Mutating a minibinder against a Streptomyces aspartic protease

The target was a retropepsin-like aspartic protease family protein from Streptomyces, possibly a single domain of it.

Target sequence: MPLDVVSRGGQTIAFVPVSINGKGPFRFVLDTGASSSAVDDDVARQLRLPRTGRRQPITGVVGTQQVPVVELHRWKVGTIRLAPADATVIDMRIQKGGPDIQGLLGSDVLSRFGSITVDYRHEVLRLPAD

Starting binder sequence: DEEEKLLKKYKKFFEEKKKEFEEKKEEVLNRPIKVKFGPDGKPYPDNEDYFLVSVLFKLFLLNTFKKLAKKRDLEKIKKLELIFQLFFSNNQ

A model of the two together, with the target as the first chain:
């Protein structure tokens, strides 16, 4: 499936299109180094995603912050249905005028494909046919 | 003051991460990155390529930090670090 590769000011980012509850597409980033997926707080509010009542701690330079966790039940990458997952809610709007980052796909859902290939040069994400 | 001390801590954090990712940029742009997952849903431990998938985005965040640091926008720098920790952290 195609990657949406955006270059601006000498920087390159790649997005995949994600739909949630029939809405979108939203711009998600791939990270197989992350064990869980995340969603931008505006997307979670817009879609009124169900809250689990749990919070996930994230530790940084100034200490630990507790972030909400929501449920993703009916969602896709491109045309491919993703397994239901819990996702953290983070404000991802970090710069004015830049591309909106609306979520992150982690290994929790990407592992269901068994393997993936990310080819930035040819702007494709390769998923197994099976 | 306290704001200056905090900004210095963020600069140290982001500069340490920059060294880690800049060495990988050319490789990421020029070869396919294949990630295989084990039965536990984690990338195989002997396949370090799974860290490469997000290098371009992490470099984008590092350049965003430079802009926010010039403006001394500590609230947005804090948000930026949370995003970075999701991409790098093994939180419980």
């Amino acid at each position: 499936m195609p990657l949406d590769v955006v270059s601006r000011g000498g920087q390159t980012i790649a997005f995949v299109p994600v739909s949630i509850n029939g809405k979108g597409p939203f711009r998600f980033v791939l990270d197989t180094g992350a064990s869980s997926s995340a969603v931008d707080d505006d997307v979670a509010r817009q879609l009124r995603l169900p809250r689990t009542g749990r919070r996930q701690p994230i530790t940084g330079v100034v200490g630990t912050q507790q972030v909400p966790v929501v449920e993703l039940h009916r969602w896709k990458v491109g045309t491919i249905r993703l397994a239901p997952a819990d996702a953290t809610v983070i404000d991802m709007r970090i710069q004015k005028g830049g591309p909106d980052i609306q979520g992150l796909l982690g290994s929790d859902v990407l592992s269901r494909f068994g393997s993936i290939t990310v080819d930035y040069r040819h702007e494709v994400l390769r998923l197994p046919a099976d | 003051d306290e704001e200056e001390k905090l900004l210095k801590k963020y600069k140290k954090f982001f500069e340490e991460k920059k060294k880690e990712f800049e060495e990988k940029k050319e490789e990421v742009l020029n070869r396919p990155i294949k990630v295989k997952f084990g039965p536990d849903g984690k990338p195989y431990p002997d396949n370090e390529d799974y860290f490469l998938v997000s290098v371009l985005f992490k470099l984008f965040l590092l350049n965003t930090f430079k802009k926010l640091a010039k403006k001394r926008d500590l609230e947005k720098i804090k948000k930026l670090e949370l995003i970075f920790q999701l991409f790098f952290s093994n939180n419980q």

All structures and binding effects described here were predicted by computation, and none was measured.

The first mutant of the binder combined Lys34Met, Leu56Gln and Ile83Val. Lys34 had only grazed the target, Leu56 lay against target Thr12 and Tyr120, and Ile83 against target Met92 and Ile94. Compared with the starting design, which served as the baseline, the mutant showed a predicted loss in affinity. Gln56 added a hydrogen bond to the backbone of target Thr12, but Val83 fell short of both former partners. Lost hydrophobic packing may have outweighed the new bond.

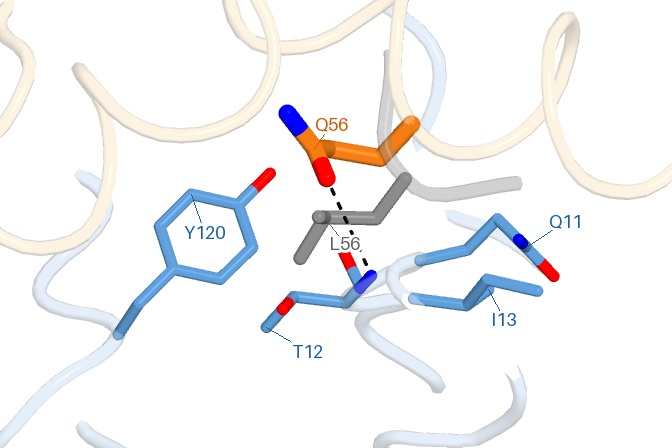
Leu56Gln near target Thr12 and Tyr120, with the old side chain gray, the new one orange and target residues blue. Throughout, dashed lines are the polar contacts of just the one model drawn; the description keeps to bonds found in a majority of the models.

The next mutant carried Val28Arg, Leu56Met and Phe87Ser. Val28 and Leu56 both rested on target Tyr120, and Phe87 on target Asp31 and Leu104. The predicted verdict for binding was no change. Ser87 formed a hydrogen bond to target Asp31, while Arg28 and Met56 drew away from target Tyr120, so a gain and a loss may have cancelled.

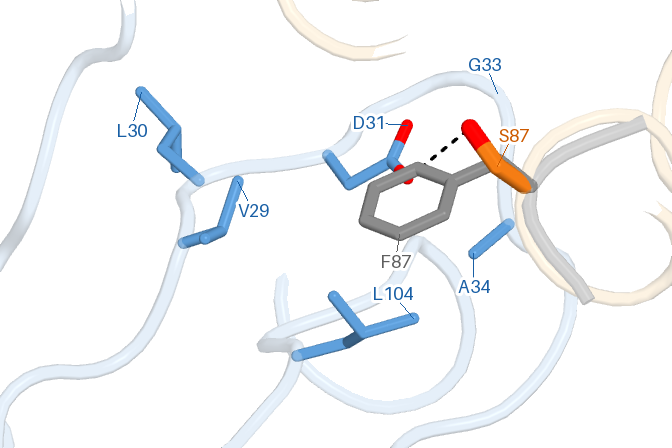
Phe87Ser near target Asp31 and Leu104.

Ile33Thr, Pro43Met and Tyr50Asn were introduced together. Ile33, in a binder strand, made a backbone hydrogen bond with target Val118 and leaned on target Tyr120. Pro43 was peripheral, and Tyr50 covered target Thr32 and Gly33. Modelling placed this mutant below the baseline. Thr33 kept the backbone bond but lost target Tyr120, and Asn50 added hydrogen bonds to target Thr32 and Gly33. Small polar side chains were probably poor substitutes for the larger nonpolar surfaces.

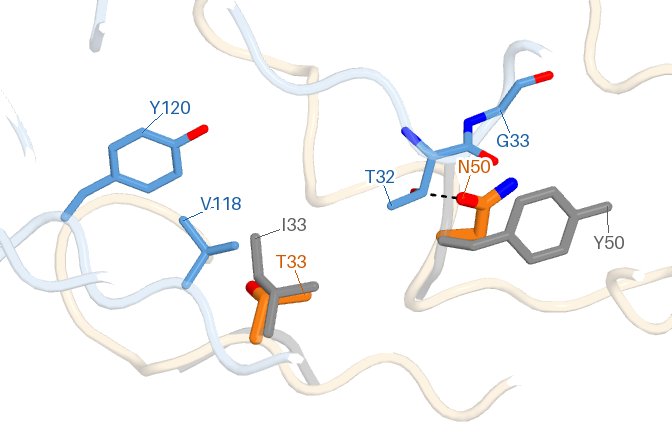
Tyr50Asn and Ile33Thr near target Thr32, Gly33, Val118 and Tyr120.

Phe13Glu, Glu81Asp and Leu86Val followed. Phe13 and Glu81 both met the target loop at Val61, Glu81 bonding to its backbone, while Leu86 touched target Ile58 and Ile90. Computed affinity was essentially unchanged. Glu13 hardly reached the loop and Val86 lost target Ile58, but Asp81 bonded to the backbones of target Val61 and Val62. This side of the interface seemed to tolerate some trimming.

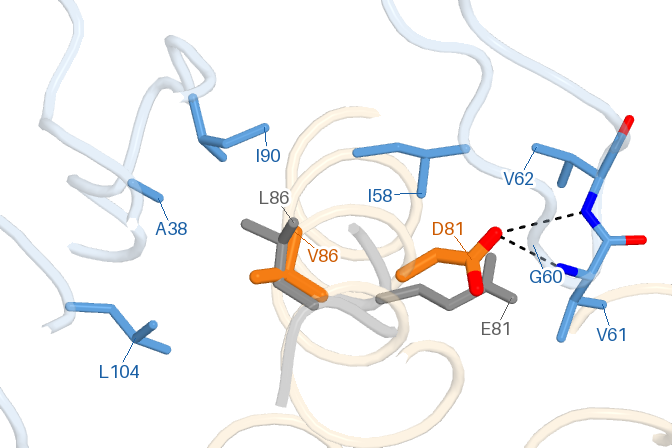
Leu86Val and Glu81Asp near target Ile58, Val61, Val62 and Ile90.

Glu26Asp shortened a side chain in the binder's first helix that had no lasting contact with the target. Binding was predicted to stay the same. Asp26 also made no contact and kept the negative charge, leaving little for the target to sense.

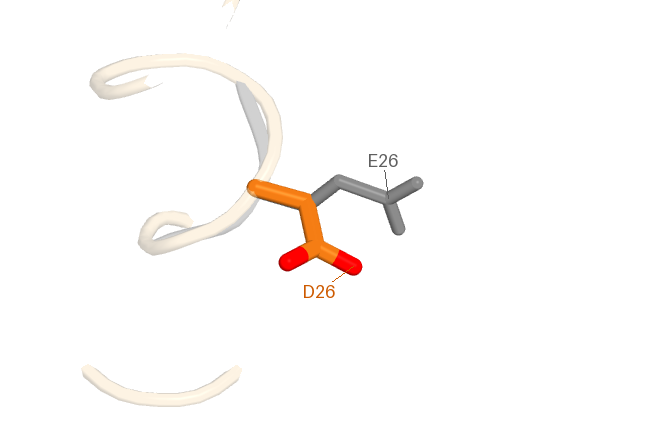
Glu26Asp, with no target residue near enough to draw.

The next mutant combined Ile33Leu, Asn63Ser and Glu81Asp. Ile33 held target Val118 and Tyr120, Asn63 lay against target Gln11, and Glu81 engaged target Gly60 and Val61. The prediction placed it above the baseline, and it became the new baseline with all three mutations. Leu33 and Asp81 preserved their predecessors' contacts, while Ser63 added a hydrogen bond to target Gln11. That bond was a plausible contributor, although no mutant isolated it.

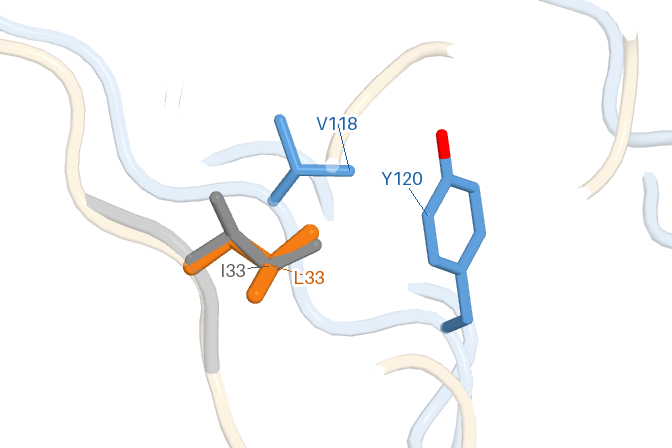
Ile33Leu beside target Val118 and Tyr120.

Phe37Met, Leu56Lys and Phe87Tyr came next. Phe37 sat among target Thr32, Ser107, Leu110, Ser111 and Ile116, with a backbone bond to target Gly114. Leu56 touched target Tyr120, and Phe87 now only brushed target Asp31, Gly33 and Ala34. The result was a large predicted loss in affinity. Met37 retained most contacts and Tyr87 bonded to target Asp31, but binder Val28 and Val53 lost their hold on target Tyr120. Removing the ring at 37, adding charge at 56 or crowding at 87 could each have contributed.

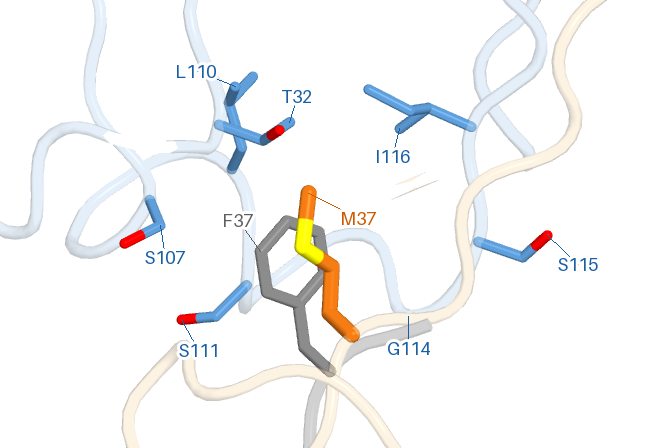
Phe37Met among target Thr32, Leu110, Ser111 and Ile116.

Phe87Ser was then made alone, replacing the ring that lay loosely by target Asp31. The predicted verdict was an improvement, and this mutant became the baseline. Ser87 formed a hydrogen bond to target Asp31, and binder Ser54 regained its packing there. A small hydroxyl side chain probably suited the carboxylate better than a bulky ring did. The same mutation had brought no net gain earlier, with different accompanying mutations and a different baseline.

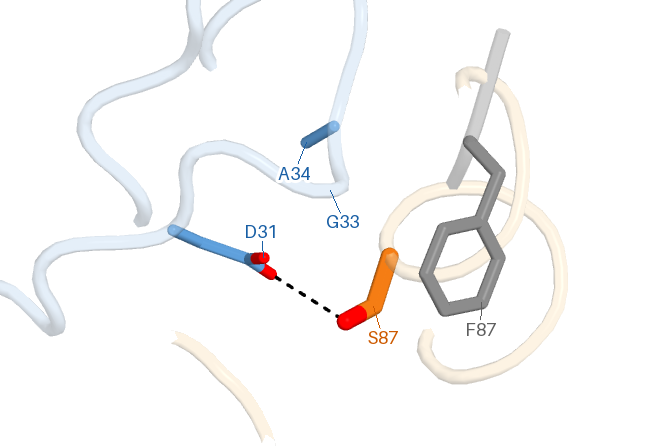
Phe87Ser near target Asp31, Gly33 and Ala34, with the old binder superimposed on the new pose.

Leu6Trp, Leu82Phe and Ile83Met were tested together. Leu6 touched target Val62, Leu82 touched target Ile58, Gln65 and Ile90, and Ile83 touched target Ile90, Met92 and Ile94. The mutant was computed to be level with the baseline. Trp6 reached target Val61 as binder Phe13 and Phe14 lost it, and Phe82 exchanged target Gln65 for Val67 and Thr88. Met83 kept target Met92 and Ile94. Packing appeared to have been redistributed more than increased.

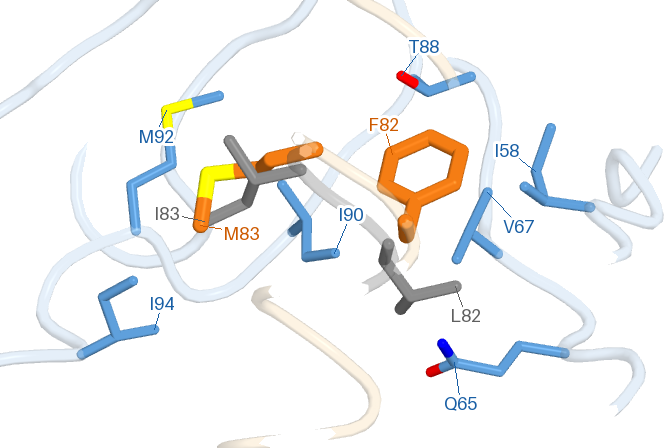
Leu82Phe and Ile83Met near target Ile58, Val67, Ile90, Met92 and Ile94.

Another mutant carried Lys67Gln, Lys76Tyr and Asp81Ile. Lys67 was marginal to the interface, Lys76 lay on target Ile94, and Asp81 bonded to the backbone of target Val61. No change in affinity was predicted. Tyr76 extended to target Gln95, whereas Ile81 gave up the hydrogen bond and most of its contact. Either that bond mattered little or the tyrosine compensated.

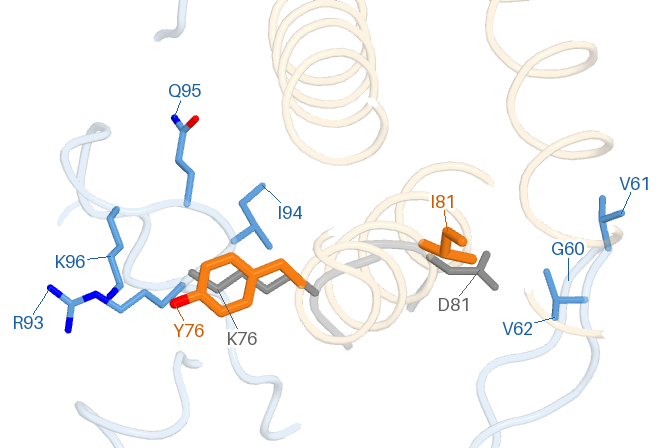
Lys76Tyr and Asp81Ile near target Val61, Val62, Ile94 and Gln95.

Lys36Asn, Ser54Thr and Asn90Leu followed. Lys36 skimmed target Gly114 and Ser115, Ser54 bonded to target Asp31, and Asn90 bonded to target Ser107 and the target backbone from Thr32 to Ala34. Binding was again expected to hold steady. Thr54 and Leu90 lost the side-chain hydrogen bonds but stayed in contact, Leu90 lying along target Gly33 to Ser35. Such bonds may have offered little net benefit, since polar groups must shed water to form them.

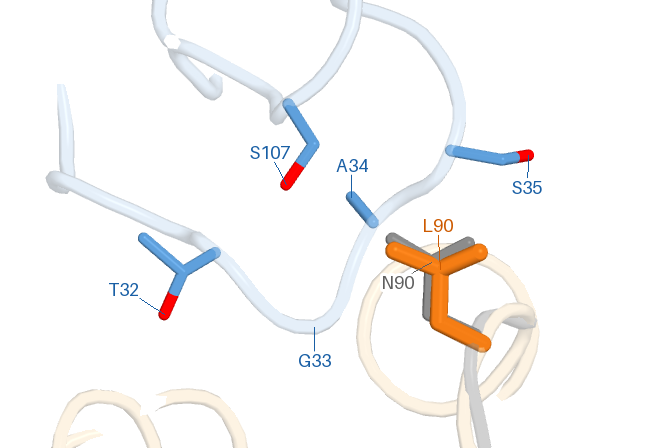
Asn90Leu near target Gly33, Ala34, Ser35 and Ser107.

Leu82Trp enlarged the residue that faced target Ile58, Gln65 and Ile90. Modelling put it on a par with the baseline. Trp82 kept the first two partners and lost the third, suggesting that the site accepted extra bulk without rewarding it.

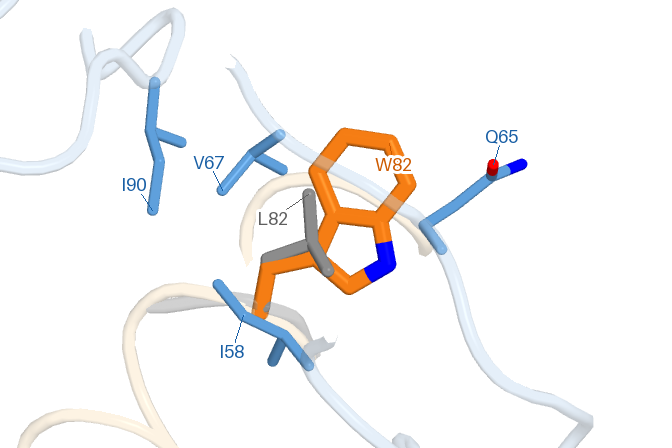
Leu82Trp near target Ile58, Gln65 and Ile90.

The next combination was Phe37Lys, Ser63Leu and Thr64Tyr. Phe37 occupied the patch around target Leu110 and Ile116, Ser63 bonded to target Gln11, and Thr64 touched target Ile94 and bonded to target Gln95. Predicted affinity fell sharply. Lys37 made no stable contact, and both side-chain hydrogen bonds disappeared, although Tyr64 reached target Gly98 and Pro99. A charge at the largely nonpolar site of Phe37 was a likely cause, though not an isolated one.

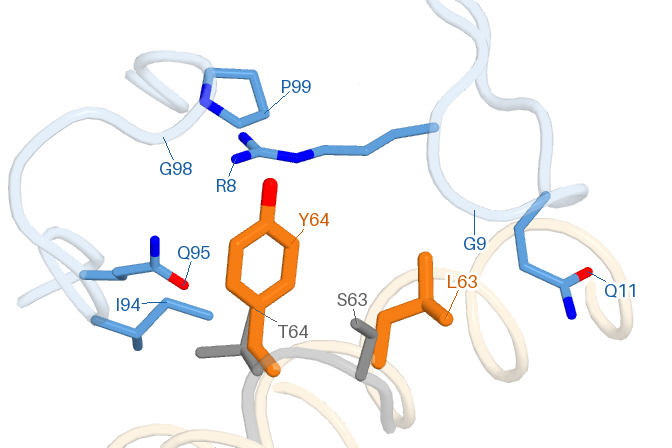
Thr64Tyr and Ser63Leu near target Gln11, Ile94, Gln95 and Pro99.

Asn30Gln, Phe37Asp and Phe60Tyr were then combined. Asn30 scarcely met target Arg121, Phe37 filled the same patch as before, and Phe60 lay against target Gln11, Ile13, Gln95 and Ile101. The predicted verdict was severe impairment. Asp37 left the patch, and binder Val35 lost its backbone bond with target Ile116. Tyr60 bonded to target Gln95 but lost target Ile101. All three replacements of Phe37 had come in far weaker mutants by prediction, suggesting that its ring anchored the neighboring strand.

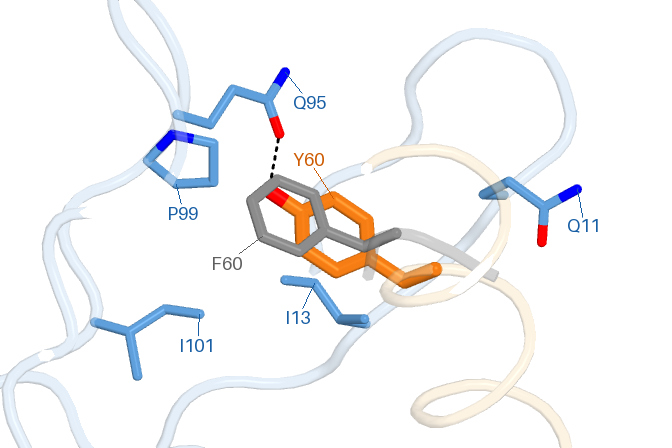
Phe60Tyr near target Gln11, Ile13, Gln95 and Ile101.

A further mutant carried Leu6Phe, Leu33Tyr and Tyr50Met. Leu6 touched target Val62, Leu33 held target Val118 and Tyr120, and Tyr50 lay on target Thr32 and bonded to target Ser107. The calculation placed it below the baseline. Phe6 kept its contact, but Tyr33 lost target Tyr120 and Met50 lost the bond to target Ser107. As in the earlier mutant that changed both 33 and 50, either position could have been responsible.

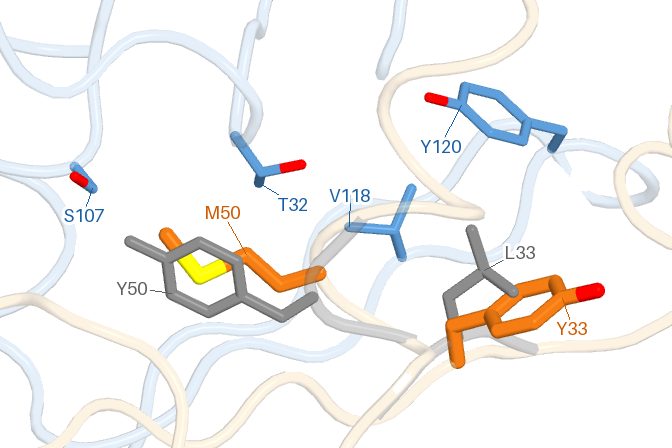
Leu33Tyr and Tyr50Met near target Thr32, Ser107, Val118 and Tyr120.

Leu82Phe was made alone, again at the residue facing target Ile58, Gln65 and Ile90. Computed affinity did not change. Phe82 traded target Ile90 for Gly60, consistent with a permissive hydrophobic site.

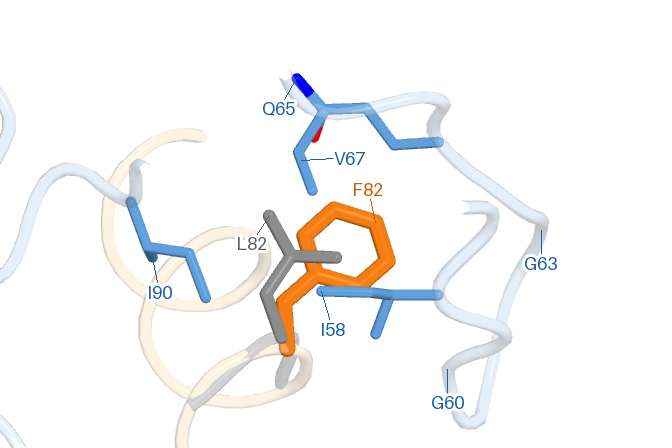
Leu82Phe near target Ile58, Gly60, Gln65 and Ile90.

Val35Ile lengthened a strand residue that packed against target Ile116 and shared a backbone bond with it. Binding was predicted to be unaffected. Ile35 kept both interactions, and its extra carbon apparently found no new partner.

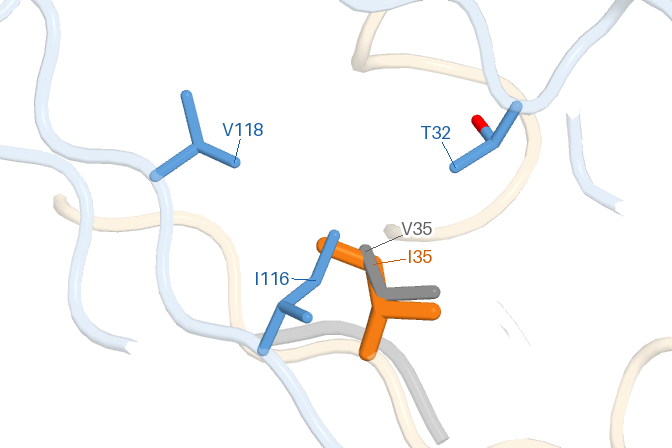
Val35Ile near target Thr32, Ile116 and Val118.

The best design therefore carried Ile33Leu, Asn63Ser, Glu81Asp and Phe87Ser. It was predicted to bind far better than the starting design, with a confidently modelled interface.

Final binder sequence: DEEEKLLKKYKKFFEEKKKEFEEKKEEVLNRPLKVKFGPDGKPYPDNEDYFLVSVLFKLFLLSTFKKLAKKRDLEKIKKLDLIFQLSFSNNQ

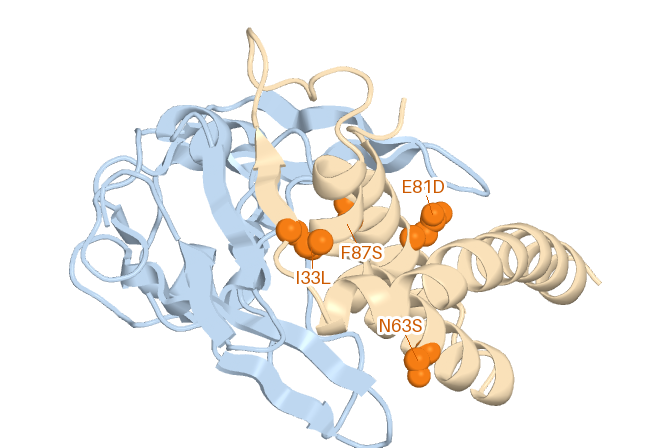
The final complex, with the target pale blue, the binder pale orange and the mutated side chains as orange spheres.

The predictions favored a binder whose backbone paired with target Gly114, Ile116 and Val118, with phenylalanine at binder position 37 against target Leu110 and Ile116. They favored leucine or isoleucine at 33 against target Tyr120, tyrosine at 50 over target Thr32, and serine at 87 beside target Asp31, the only gain traced to a single mutation. Serine at 63 appeared to suit target Gln11. Binder Phe57 and Phe60 covered target Ile13 and Ile101, while a long nonpolar side chain at 83 reached target Met92 and Ile94. Extra bulk at 82 brought no predicted benefit. The changes to avoid, on the evidence of combined mutants, were replacing Phe37 or Tyr50, placing polar or charged residues at 33 or 56, and trading hydrophobic packing for an additional hydrogen bond.